# Substitutions in a minibinder against lumazine synthase

Our target is 6,7-dimethyl-8-ribityllumazine synthase from Bacteroidota.

Target sequence: MSTTDLSHYDPSQVPSGEKKKVTIIVSEWNSDITFALRDGAVKTLREFGVREDDIVVRYVPGSFELLYATAKTLQFGNCDAIIVLGSIIRGETPHFDYISESVMVNLGNLNTHTKQLSGSTYVPIINGVLTTNDKQQALDRAGGKLGNKGVEAAVTALKMLRF

Starting binder: GEEEYEEMFKEAIRLILQFLRELQSGEIEVTEEEFDRVFELFFRAVDSYEAGDYGAMEAYFNAFKEELDEIYQ

Predicted starting complex, target first:
Amino acid sequence: MSTTDLSHYDPSQVPSGEKKKVTIIVSEWNSDITFALRDGAVKTLREFGVREDDIVVRYVPGSFELLYATAKTLQFGNCDAIIVLGSIIRGETPHFDYISESVMVNLGNLNTHTKQLSGSTYVPIINGVLTTNDKQQALDRAGGKLGNKGVEAAVTALKMLRF
Amino acid sequence: GEEEYEEMFKEAIRLILQFLRELQSGEIEVTEEEFDRVFELFFRAVDSYEAGDYGAMEAYFNAFKEELDEIYQ
């Protein structure tokens, strides 16, 4: 069984998303990739019962703004889970790589402290940011031959919500 | 020189990440307005740096630090 198909999962193992609120934060940088990730995530959440009105999609211009929007949603928002979608292609510029690496590390840090920021309830942060060596590798994982990372992120979010 | 502004950029990154860490630990609390203002000033400094507008960068960086200082009191 290949672990490289991001859209492969056992539907019987995915909990219902009924009555759950999910915020999806989408980077507009590389939008031909990230909007495909968004579409995969939204479709999957809907398939498992998350109401359209309970899916909030927010857009940010770039990678560091993903961190801003995630932290803001944890601190001041009202949702059960956050899905973060982006596409980082290595070597685009030195400043871009530095900022992107900082974003990835600090998304992890936010996830380990979500209770403290949100004040009362664990809100999982699902990191659906692609990091690839070129654009084609990202396209392959955004609905291409290796599946859709957004679908995988949505399935993960639903599984984390049963906690 | 330009090295000075690159170091200012790196310092801005360090300061914003420290701000987030202190929020995460609960050492500080901020209003949504304060949170947004800190990030607005940070992004304006970074955008000015990327545009090569070092005068604007320095002004936004100094305002960013002043906002952080007020929060940390």
């Amino acid at each position: 069984m290949s672990t490289t198909d991001l859209s492969h999962y056992d539907p019987s193992q995915v909990p219902s998303g009924e009555k759950k609120k999910v915020t999806i934060i989408v980077s507009e940088w590389n939008s031909d990739i990230t909007f495909a990730l968004r579409d995969g995530a939204v479709k999957t959440l809907r398939e498992f019962g998350v109401r359209e009105d309970d899916i909030v999609v927010r857009y940010v211009p770039g990678s560091f703004e993903l961190l801003y929007a995630t932290a803001k949603t944890l601190q001041f928002g009202n949702c059960d889970a956050i899905i973060v979608l982006g596409s980082i292609i290595r070597g685009e510029t030195p400043h871009f790589d530095y900022i992107s690496e900082s974003v990835m590390v600090n998304l992890g840090n936010l996830n380990t402290h979500t209770k403290q920021l949100s004040g009362s309830t664990y809100v999982p942060i699902i990191n659906g940011v692609l990091t690839t060596n070129d654009k084609q590798q990202a396209l392959d994982r955004a609905g291409g031959k290796l599946g859709n990372k957004g679908v995988e992120a949505a399935v993960t979010a639903l599984k984390m919500l049963r906690f | 020189g330009e090295e000075e502004y690159e170091e200012m950029f790196k310092e801005a990154i360090r300061l914003i990440l420290q701000f987030l860490r202190e929020l995460q630990s609960g050492e500080i609390e901020v209003t949504e307005e304060e949170f947004d203002r800190v990030f607005e000033l940070f992004f304006r400094a970074v955008d000015s740096y990327e545009a090569g507008d070092y005068g604007a960068m320095e002004a936004y960086f100094n305002a960013f630090k002043e906002e952080l200082d007020e929060i940390y009191q």

Every structure and outcome here is a computed prediction, not a laboratory measurement.

## Trial 1: I16W and F39I

The I16W/F39I variant shows far poorer predicted binding. In the starting design, our baseline, binder I16 rests against target F64, and binder F39 against target Y68. The variant cannot be placed reliably on the target. Tryptophan may crowd its site while isoleucine gives up an aromatic contact, but we cannot separate the two.

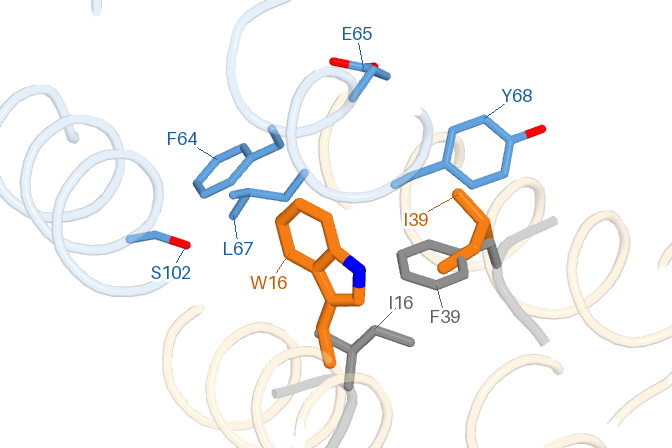
I16W and F39I near target F64, L67 and Y68, with old side chains gray, new ones orange and target residues blue. These views use one predicted model apiece and draw its polar contacts as dashes; the text counts only contacts that most of the models share.

## Trial 2: F9I and D36L

The binder is changed by F9I and D36L, and predicted binding falls sharply. Baseline F9 touches target H95 and I99, while binder D36 hydrogen-bonds to target Y68 and forms a salt bridge with K72. Leucine can make neither polar bond, a plausible cost, though the variant yields no dependable structure to inspect.

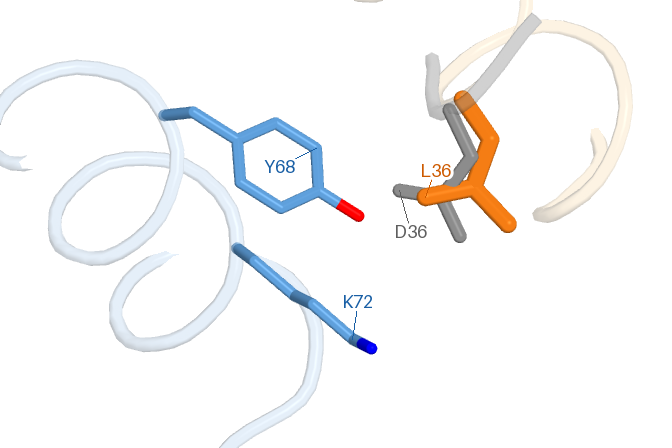
D36L beside target Y68 and K72.

## Trial 3: L23Y

For L23Y, the prediction is a large impairment. Binder L23 only grazes target Q75. Tyrosine makes fuller contact there, but binder F35 loses target F76. The larger ring may be gaining its contact at a neighbour's expense.

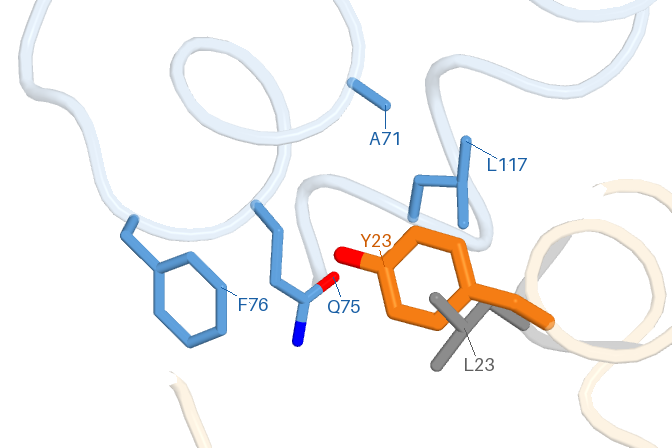
L23Y near target A71, Q75 and F76.

## Trial 4: D36E, F39Y and F43Y

Against the baseline, D36E/F39Y/F43Y ranks far lower for predicted binding. Binder E36 keeps the salt bridge to target K72 but loses the hydrogen bond to Y68. Both new tyrosines retain the old ring contacts, and binder Y43 adds a hydrogen bond to the target's F64 backbone. Glutamate may be too long, or the hydroxyls costly to bury.

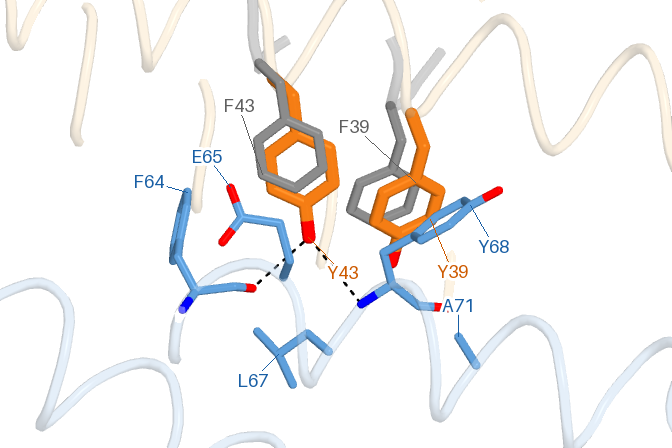
F43Y and F39Y near target F64, E65 and Y68.

## Trial 5: I13V, E32D and F35N

The I13V/E32D/F35N variant shows much weaker modelled binding, with no trustworthy bound arrangement. In the baseline, I13 meets target Y98, E32 pairs with target K72, and F35 lies among target Y68, A71, K72 and F76. All three side chains shrink, and polar asparagine probably suits that largely hydrophobic patch poorly.

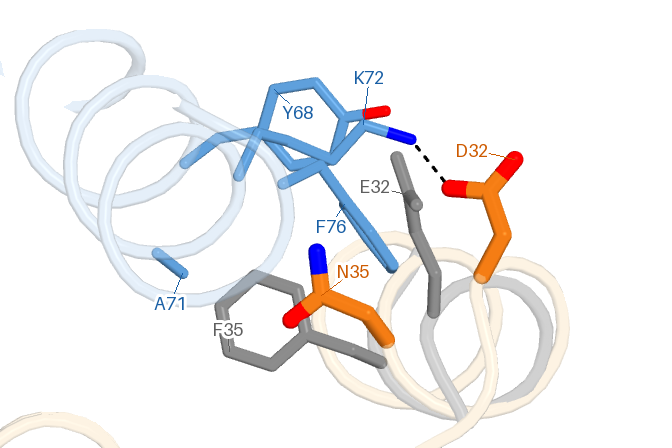
F35N and E32D near target Y68, K72 and F76.

## Trial 6: L17T, D36W and F42Y

With L17T, D36W and F42Y, what follows is a steep predicted decline. Baseline L17 touches target N106, D36 bonds to target Y68 and K72, and F42 leans on target F64. The variant's placement is uncertain. Tryptophan cannot keep the salt bridge, but this trial alone cannot assign blame.

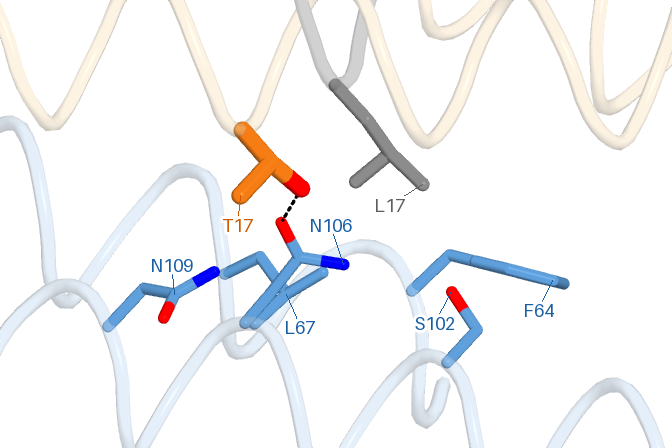
L17T near target S102, N106 and N109.

## Trial 7: F9Y and I16F

For F9Y with I16F, the computed verdict is severe impairment. Binder Y9 still reaches target H95 and I99, but F16 lacks isoleucine's steady contact with target F64. Binder F43 also loses target F64 and Y68, although binder F39 gains target E65. Extra bulk at position 16 may be unsettling the neighbouring helix.

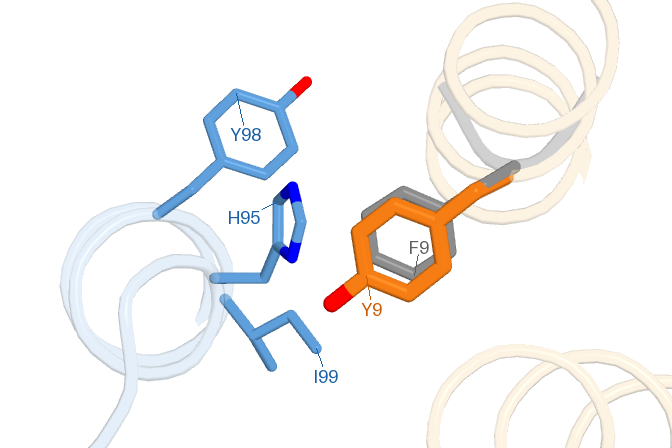
F9Y beside target H95, Y98 and I99.

## Trial 8: L17T

L17T alone ranks above the baseline for predicted binding. Threonine keeps leucine's contact with target N106 and adds a hydrogen bond, plausibly because a hydroxyl suits that polar amide. Binder D36 also settles against target Y68. So the loss in trial 6 probably involves the other substitutions. L17T joins the baseline.

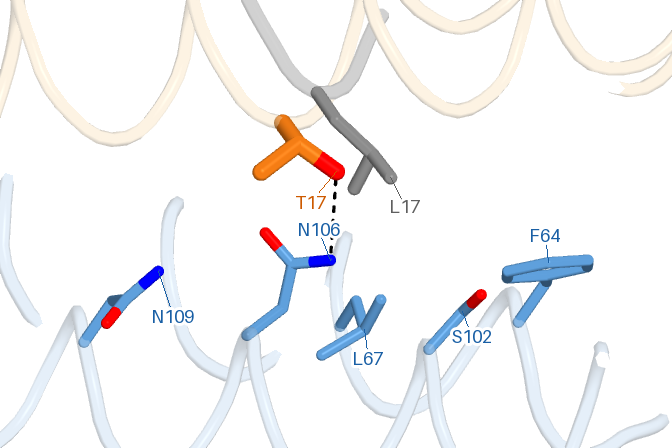
L17T with target L67, S102 and N106.

## Trial 9: L23Y and Q24D

The L23Y/Q24D variant shows far poorer predicted binding. Binder Y23 engages target Q75 and makes a backbone hydrogen bond with K115, and binder L20 gains target N106. But D24 loses glutamine's hydrogen bond to the target's L110 backbone and its contact with H113. Binder F9 and I13 lose target Y98, and binder F35 loses target F76 as in trial 3, suggesting a wider shift in fit.

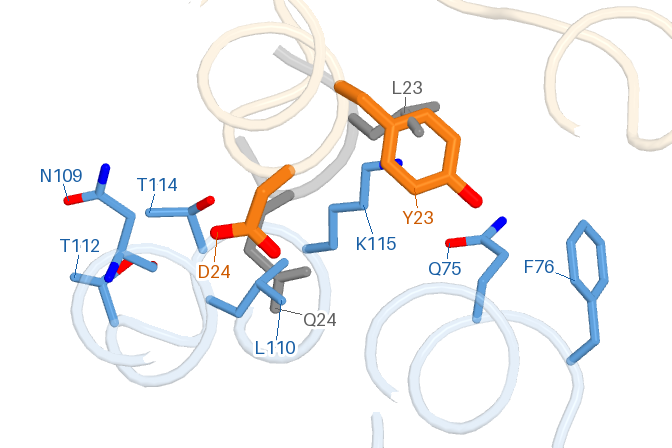
Q24D and L23Y near target Q75, L110 and K115.

## Trial 10: L23F

The binder takes L23F, and predicted binding declines. Where leucine brushes target Q75, phenylalanine sits against both Q75 and F76. These added contacts do not explain the decline, and the baseline keeps leucine.

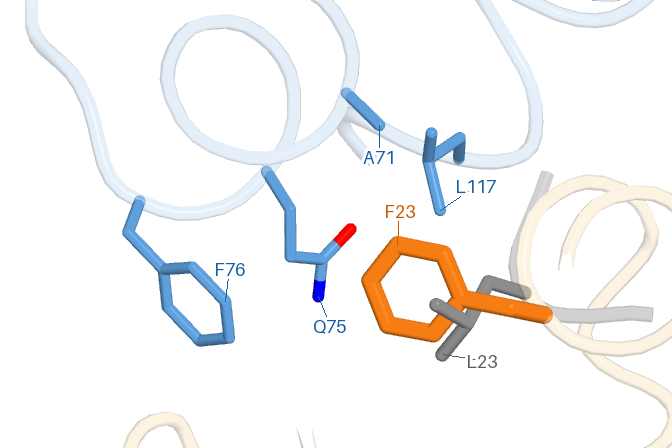
L23F near target Q75, F76 and L117.

## Trial 11: E32Q

E32Q is predicted to be about a wash. Glutamine stays against target K72 and F76 but gives up the salt bridge to K72. That charge pairing seems dispensable, perhaps because binder D36 also pairs with this lysine. The baseline keeps E32.

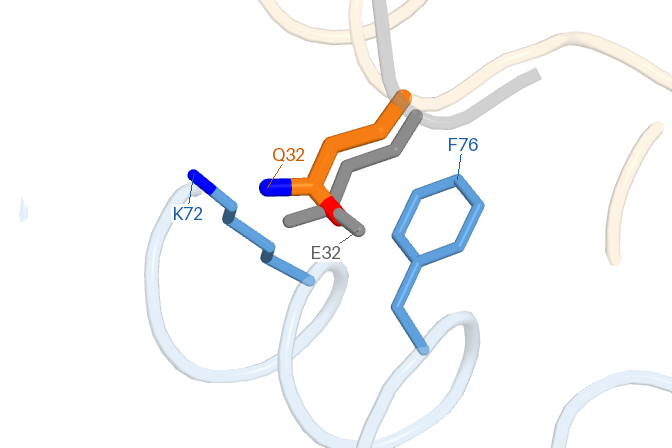
E32Q beside target K72 and F76.

## Trial 12: E29D, F35Y and D36L

Compared with the baseline, E29D/F35Y/D36L ranks far lower for modelled binding, and no reliable complex emerges. Binder E29, in the loop, has no lasting target contact to lose. Likelier costs are a hydroxyl entering F35's site near target A71 and F76, and leucine removing D36's bonds to target Y68 and K72.

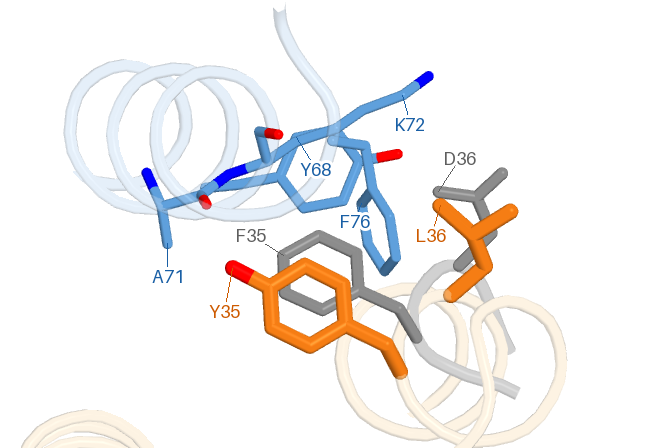
F35Y and D36L among target Y68, A71, K72 and F76.

## Trial 13: E6Y and F35L

The E6Y/F35L variant shows better predicted binding. Binder position 6 touches target H95 before and after. Binder L35 keeps target K72 and F76 while giving up Y68 and A71. Elsewhere, binder L20 gains target N106, F39 gains target L67, and Q24 loses target H113. A smaller hydrophobic side chain may let the helices settle, though neither substitution is tested alone. Both enter the baseline.

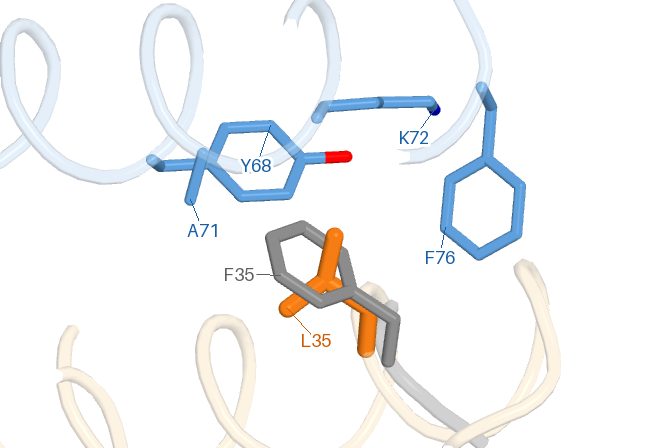
F35L near target Y68, K72 and F76.

## Trial 14: Y6S, K10I and S25D

Y6S, K10I and S25D go in together, and predicted binding weakens. Binder S6 hardly reaches target H95, where tyrosine makes contact. Binder position 10 still meets target Y98, and position 25 still only skims target T114 and K115. The reduced contact or the more negative charge could be responsible.

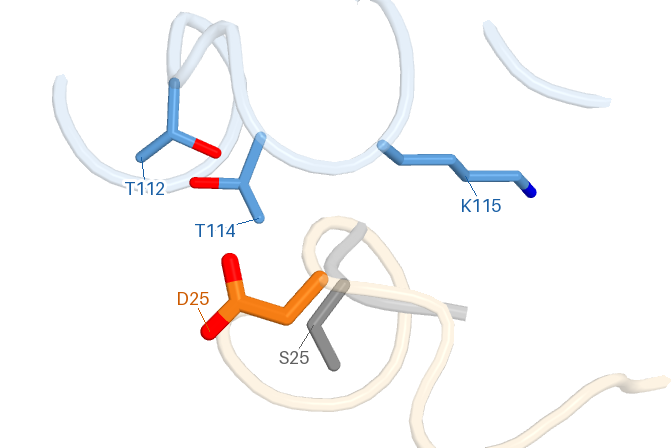
S25D near target T112, T114 and K115.

## Trial 15: R21T and F42Y

For R21T with F42Y, a large impairment is predicted. Binder position 21 remains at the fringe of target N109. Binder Y42 keeps phenylalanine's contact with target F64, but binder I13 loses its own. A hydroxyl may be unwelcome beside that hydrophobic ring, though losing arginine could also matter.

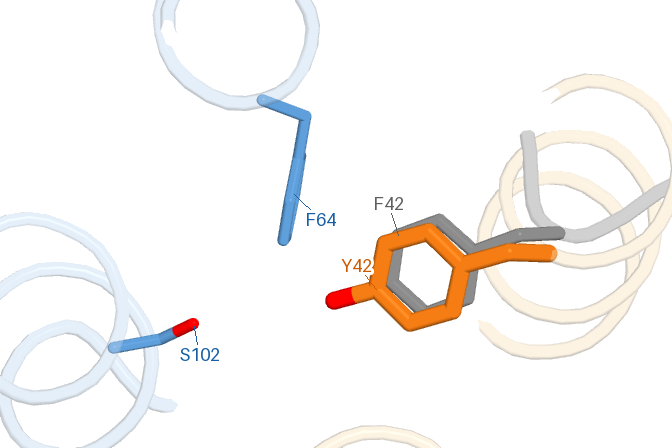
F42Y beside target F64 and S102.

## Trial 16: Y6E, L23F and Q24A

Y6E/L23F/Q24A ranks higher than the baseline for predicted binding, and all three substitutions are kept. Where binder L23 meets only target Q75, F23 also reaches A71, L110 and L117. Binder A24 loses glutamine's hydrogen bond to target L110, but touches L110 and H113 and bonds backbone to backbone with T114.

Binder K10 gains a hydrogen bond to target Y98, and the V30 backbone gains one to target Q75. Target H95 trades binder position 6 for F9, while binder F9 and I13 lose target I99 and Y98, respectively.

Recall that L23F alone lowers predicted binding. The smaller A24 and L35 may now leave room for its ring, although no trial isolates this.

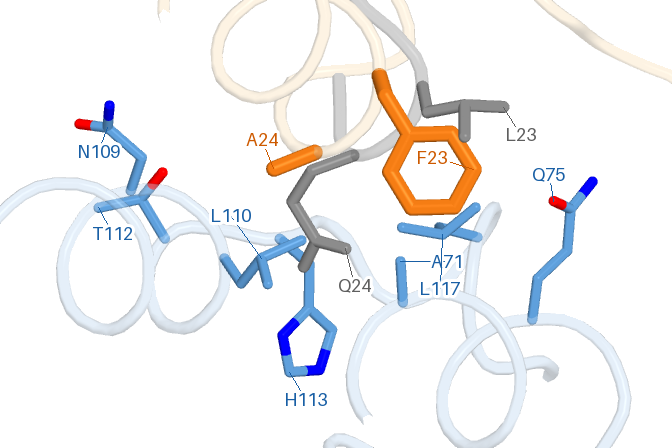
Q24A and L23F among target A71, Q75, L110, H113 and L117.

## L17T, L23F, Q24A and F35L together

This last baseline is the overall best, with a confidently modelled interface and far better predicted binding than the start.

Final binder: GEEEYEEMFKEAIRLITQFLREFASGEIEVTEEELDRVFELFFRAVDSYEAGDYGAMEAYFNAFKEELDEIYQ

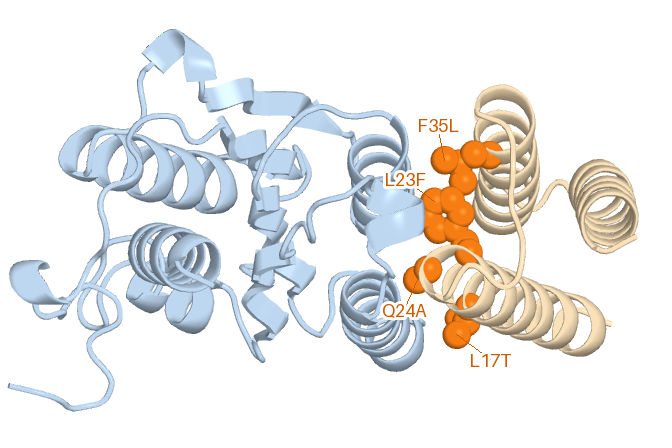
The final complex, with the target pale blue, the binder pale orange and side chains that differ from the start as orange spheres.

So what does this target want? The predictions favor a hydrophobic centre, with binder I13, L20, F39, F42, F43 and V46 covering the region around target F64, L67 and Y68. Beside it, they favor phenylalanine at binder position 23 when accompanied by alanine at 24 and leucine at 35.

They also favor well-matched polar partners: threonine at binder position 17 for target N106, and aspartate at 36 for target Y68 and K72. Binder K10 and Y49 hydrogen-bond to target Y98 and H95, respectively, while the charge at binder position 32 appears optional.

The predictions argue against tyrosine at binder position 23. More tentatively, since these substitutions come only in combinations, they discourage large rings at 16, polar groups at 35, replacing D36, and adding hydroxyls to the central phenylalanines.